A binder for this site on the PhoU domain-containing protein from Balneola sp. has to cover a long, chemically uneven helical surface. Leucines and isoleucines that favor burial lie among tyrosines, histidines and charged side chains, which can give up water cheaply only if offered a suitable partner.

The target sequence is MENRLTNKTMLQESKLNKLIASLNKLNHHILVMHNVIDTYVDVLMDLDPNSLEFVTDSYHKESLKYGELQKEIISLISSVETTEKENTIRSIVEYCESLGCFKIASDLEQLRVETKENANLMDQKHSKMINLLLFASSCNADTLKDIYSLADNNYKAYDASGQIDMNGIGIGLNHQV

The starting design, a 63-residue minibinder, is MLEELEKEYPEIPEEVKDYLKELVAAISGSSSSLSEEERKEAVEGIAAYLEKQQELQKMIFGP

A model of the two together, with the target as the first chain:
């Protein structure tokens, strides 16, 4: 019946545009997290100590940025006045639709679905990373060396002290003696 | 609102970074002072932090 924009609706449109911009930033940062987690997993499988240190610092830094973006978005969601006691992006989309603000609602919903899917994939990648770290945390160096020896006897680095350098934990399945 | 969220959902702590560095040292065969139990606790700490992130995701995206 009425698609009238008021001054209050115009003011909330600015908040909604900021929310869309911040959600775009979060979505892009999730793709950064995908890459950082994938690289961490690959480096764990290759057992390169120098790369492990760099990837650990990268992961920590990017995880802090991700947390900051989440807090920013929660603050923006909370600042939008709707009929709901607590908002989500979905409830804001529904509220915009009820007011006839269909373009903003469509942009938010499309971005919500895409970002949620990327976040779910990030969660799957985190689970793989955690499982590898948990496995490594329960192994001592001798156990990892035995696993490494079974996987690739020609691969052992010539650290002649017999200390395995962890290069074989995920790759050396081809060489048996 | 944000101030209350900061009380409930802190940033990733520096202790997690230290845990990751010690885990990397243990995995690589470098010297490490962490016992097996301490390494497991570090991984569990990272997992707990990630569960908090997932709770925030549910607050954001909804059903």

All structures, and all gains, losses and neutral effects, are computational estimates rather than measurements. Each trial mutates the template, meaning the best binder so far, and is compared with it.

The first trial puts histidine in place of Lys21, tyrosine in place of Arg39 and threonine in place of Val43, and predicted binding is much weaker. In the template, Lys21 of the second helix only grazes the target. On the third helix, Arg39 hydrogen-bonds to the backbone of target Ser137 and Cys139, and Val43 rests on target Leu133 and Leu134. The mutant has no reliable pose, so neither new contacts nor individual blame can be assigned.

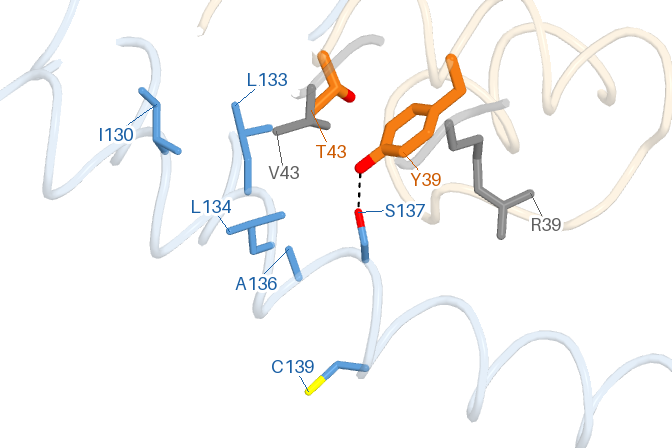
Tyrosine in place of Arg39 and threonine in place of Val43 near target Leu133, Leu134 and Ser137, with old side chains gray, new ones orange and target residues blue. In every panel, a dashed line is a polar contact in that particular model; the text counts only contacts that most of the models share.

For isoleucine in place of Phe61, the computed change in binding is a decrease. The ring, at the end of the third helix, lies against target Leu23, Thr115 and Lys116. Isoleucine no longer reaches Leu23, the pose shifts, and binder Ile60 loses its packing and backbone hydrogen bond with target Ile89. Branching next to the backbone may fit poorly here.

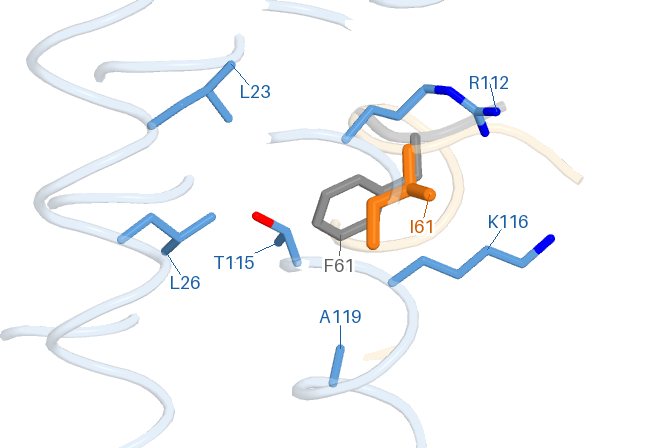
Isoleucine in place of Phe61, with target Leu23, Thr115 and Lys116.

Given tryptophan in place of Ile46, predicted binding stays about level. This third-helix residue originally touches target Ile130. The indole also reaches target Tyr40, Met129 and Leu133 and hydrogen-bonds to Tyr59, while binder Leu56 loses contact with target Gln70. There appears to be room for bulk, but the wider contact brings no net benefit.

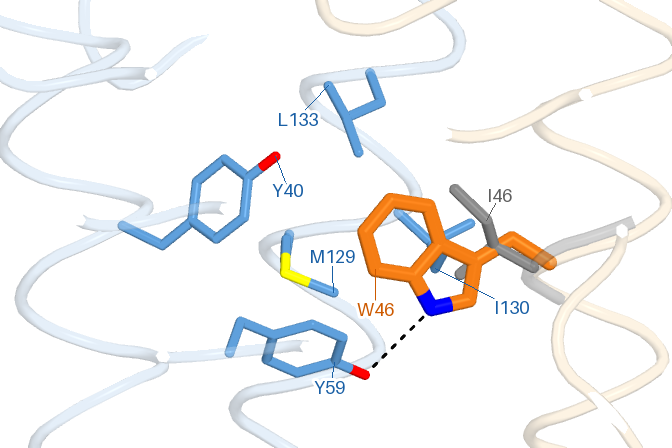
Tryptophan in place of Ile46, with target Tyr40, Tyr59 and Ile130.

With threonine in place of Ser28, modelled binding is enhanced. Serine on the second helix scarcely reaches target Pro49, whereas threonine packs against it, plausibly because the added methyl suits the nonpolar ring. The gain comes despite lost hydrogen bonds from binder Arg39 and Gly62 to target Cys139 and Lys116, respectively. Thr28 enters the template.

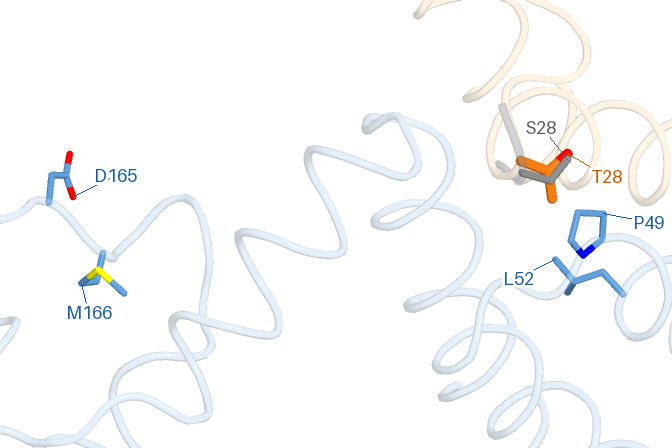
Threonine in place of Ser28, with target Pro49 and Leu52.

Predicted binding with tyrosine in place of Lys17 is stronger. The second-helix lysine leans on target His60. Tyrosine keeps that contact, adds target Thr56 and hydrogen-bonds to Asp57, although binder Lys21 loses its salt bridge to that aspartate. A ring tipped with a hydroxyl seems well matched to this partly polar patch. Farther away, binder Phe61 gains a backbone hydrogen bond with target Arg90. Tyr17 is carried forward.

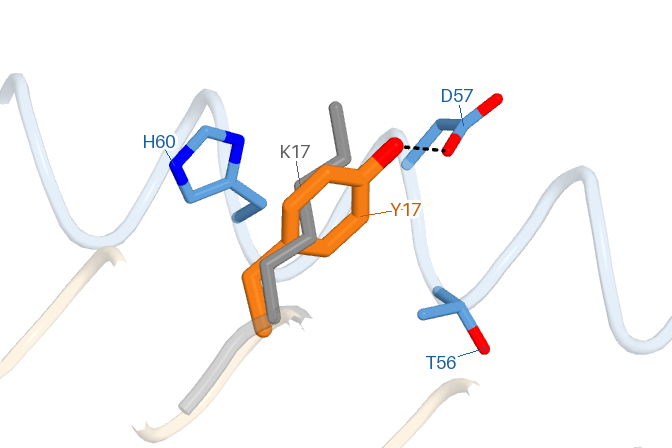
Tyrosine in place of Lys17, with target Thr56, Asp57 and His60.

The computed effect of phenylalanine in place of Ile27 is a decrease in binding. Isoleucine on the second helix meets target Ala136 and Ser137. The ring keeps Ala136 but trades Ser137 for Leu52 and Leu133. These would seem good partners, so the contacts do not explain the loss.

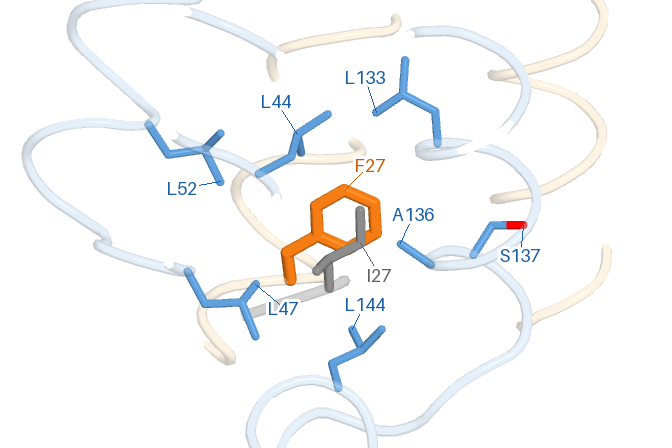
Phenylalanine in place of Ile27, with target Leu52, Leu133 and Ala136.

Binding, given leucine in place of Phe61, is predicted to stay about level. Leucine retains the packing against target Arg112, Thr115 and Lys116 and the backbone bond with Arg90, though contact with Ile89 and a hydrogen bond to Arg112 are lost. Aromaticity thus looks dispensable. Leucine, like phenylalanine, branches farther from the backbone than isoleucine does, which may explain its tolerance, although the template has changed since isoleucine was tried.

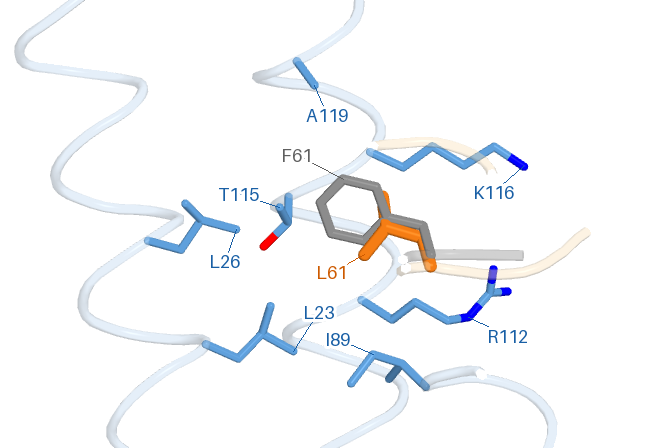
Leucine in place of Phe61, with target Ile89, Arg112, Thr115 and Lys116.

Following a trial of alanine in place of Val24, glutamine in place of Ile46 and alanine in place of Ile60, modelled binding is greatly reduced. Position 24 exchanges target Leu52 for Pro49, and Gln46 stays on target Ile130 while hydrogen-bonding to Tyr59. Ala60 keeps its backbone bond to target Ile89 but no longer packs against Ile74 or Ile89, and the pose shifts. Removing so much nonpolar surface is a likely cause, though no one mutation can be singled out.

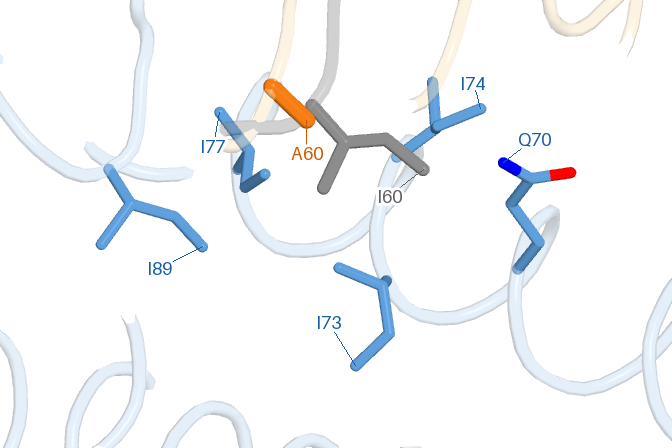
Alanine in place of Ile60, with target Ile74, Ile77 and Ile89.

Predicted binding with isoleucine in place of Leu20 is weaker. The second-helix leucine contacts target Tyr40 and Tyr59, while its isomer keeps Tyr59 and swaps Tyr40 for Leu133. Binder Gln54 also leaves target Asp123. Since size is unchanged, shape is the probable cause.

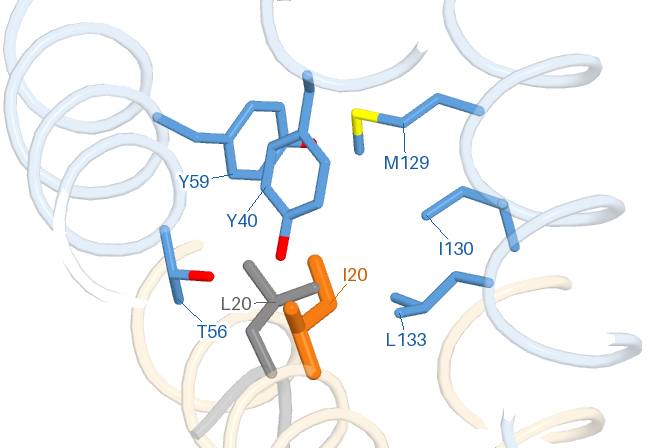
Isoleucine in place of Leu20, with target Tyr40, Tyr59 and Leu133.

For alanine in place of Leu50, the computed change in binding is a large decrease. From the middle of the third helix, leucine spans target His126 and Ile130, whereas alanine only brushes Ile130. The truncation probably leaves a gap, and new contacts farther along the helix do not make up for it.

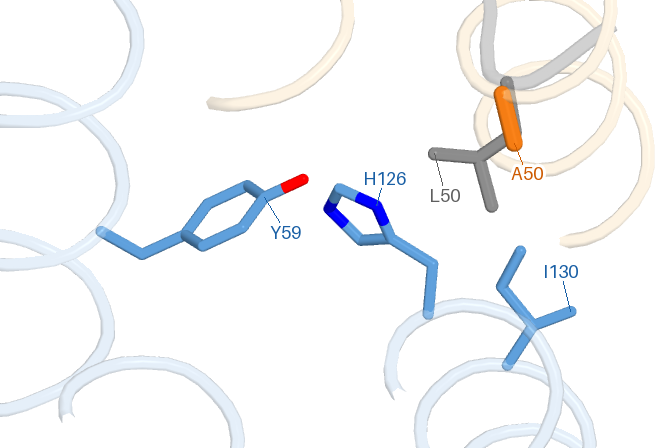
Alanine in place of Leu50, with target Tyr59, His126 and Ile130.

Given isoleucine in place of Leu50, predicted binding drops, though less steeply than with alanine. Both target His126 and Ile130 remain in contact, so the contacts alone do not account for the decline. Leucine's particular shape, or its greater preference for helices, may matter as well as its bulk.

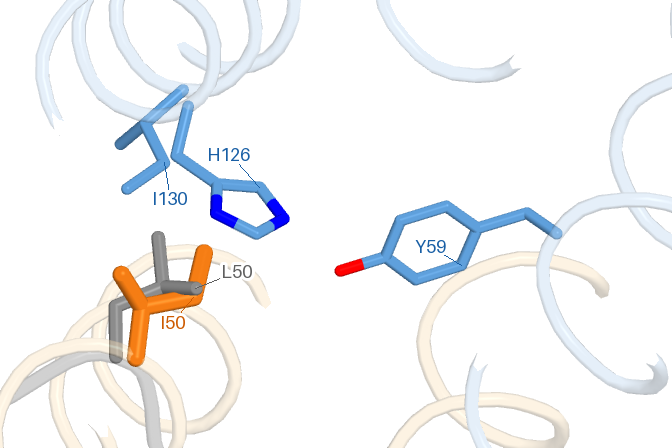
Isoleucine in place of Leu50, with target Tyr59, His126 and Ile130.

With methionine in place of Leu5, modelled binding is essentially unaltered. Leu5 of the first helix touched target Ile74 in the starting design, but it makes no consistent target contact in the present template, and neither does methionine.

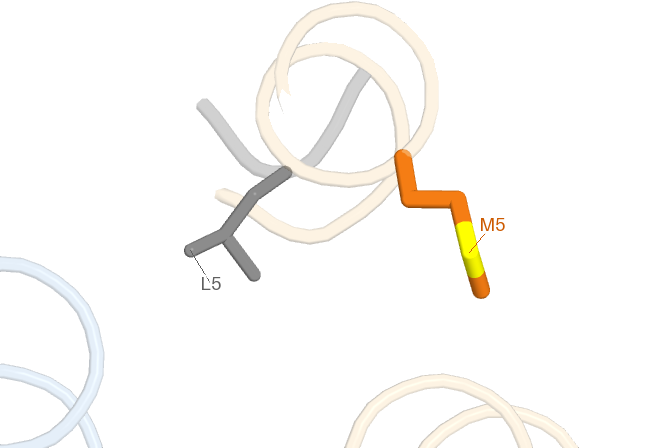
Methionine in place of Leu5, with the old binder overlaid on the new pose and no target residue near enough to draw.

Predicted binding with isoleucine in place of Leu5 is about the same. This side chain also forms no lasting contact, which suggests that the position contributes little to the interface.

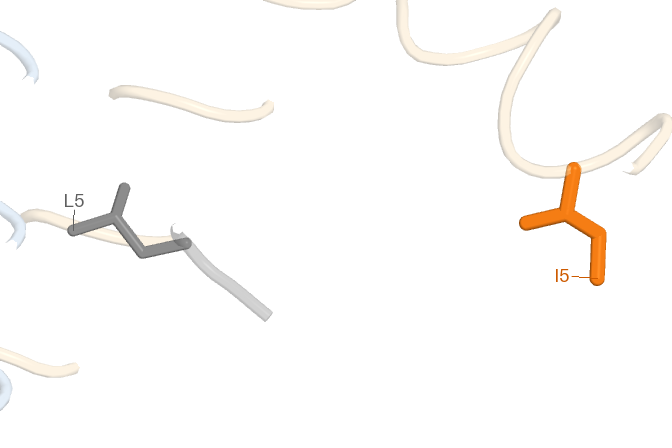
Isoleucine in place of Leu5, with the old binder overlaid on the new pose and no target residue close enough to show.

The computed effect on binding of tyrosine in place of Glu6 is negligible. The first-helix glutamate lies against target Lys71. Tyrosine adds packing on target Ile74 and a hydrogen bond to the Gly67 backbone, but these may merely offset the removal of a negative charge beside the lysine.

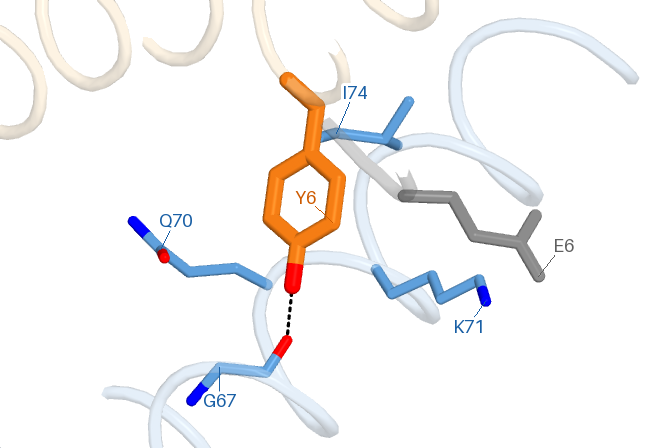
Tyrosine in place of Glu6, with the old binder overlaid on the new pose beside target Gly67, Lys71 and Ile74.

Given isoleucine in place of Arg39, valine in place of Gln57 and glutamate in place of Lys58, all on the third helix, predicted binding rises. Ile39 still packs against target Ser137, without arginine's hydrogen bond. Val57 settles on target Ala119, which glutamine only skimmed. Glu58 forms a salt bridge with target Lys116, where lysine offered a like charge and no stable contact. Nonpolar fit and charge pairing may both help, but their shares cannot be separated. All three mutations join the template.

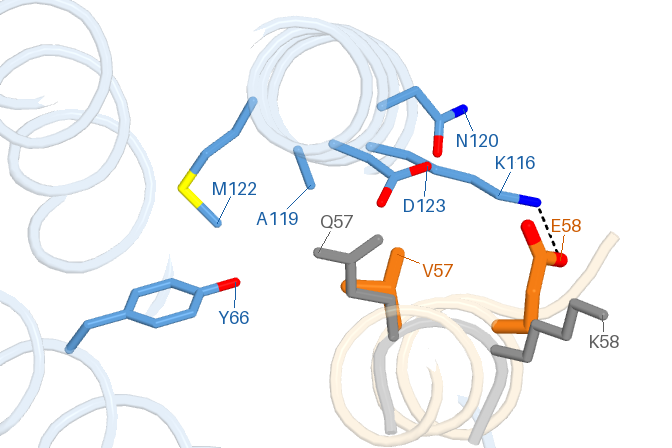
Valine in place of Gln57 and glutamate in place of Lys58, with target Lys116, Ala119 and Asp123.

Following a trial of valine in place of Leu50, leucine in place of Gln53 and aspartate in place of Glu58, modelled binding is greatly reduced. Val50 keeps target His126 and also touches Ile130. Leu53 packs on target Tyr66 but cannot make glutamine's hydrogen bond to Gln70, and the shorter Asp58 loses the salt bridge to target Lys116. The result agrees with the earlier sensitivity of position 50, but either lost polar interaction could also contribute.

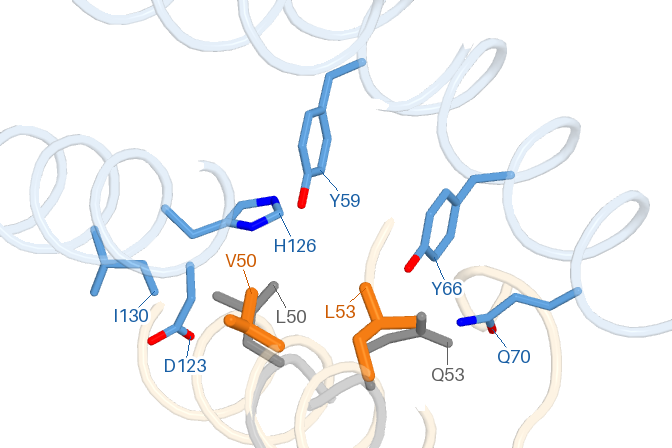
Valine in place of Leu50 and leucine in place of Gln53, with target Tyr66, Gln70, His126 and Ile130.

The best design overall carries Tyr17, Thr28, Ile39, Val57 and Glu58. It has a confidently modelled interface and is predicted to bind far better than the starting design.

Its sequence is MLEELEKEYPEIPEEVYDYLKELVAAITGSSSSLSEEEIKEAVEGIAAYLEKQQELVEMIFGP

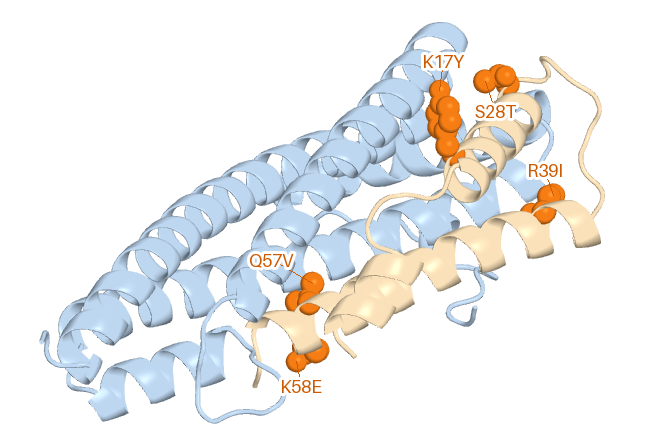
The final complex, with the target pale blue, the binder pale orange and side chains that differ from the start shown as orange spheres.

Against this target, the predictions favor closely fitted aliphatic side chains along the binder's second and third helices: leucine at 50 against target His126 and Ile130, leucine at 20 against target Tyr59, and isoleucine at 27 against target Ala136 and Ser137. Position 61 takes phenylalanine or leucine beside target Thr115 and Lys116. Tyrosine at 17 suits the target's Thr56, Asp57 and His60, and threonine at 28 suits its Pro49. Ile39, Val57 and a Glu58 long enough to reach target Lys116 are favored as a group, and the case for keeping Val24, Val43, Gln53 and Ile60 likewise rests on combined mutations. The predictions disfavor shrinking Leu50, placing isoleucine at 20, 50 or 61, and placing phenylalanine at 27. They show no reward for the aromatic rings tried at 6 and 46 or for the exchanges at 5, so added contact alone is a poor guide to improvement.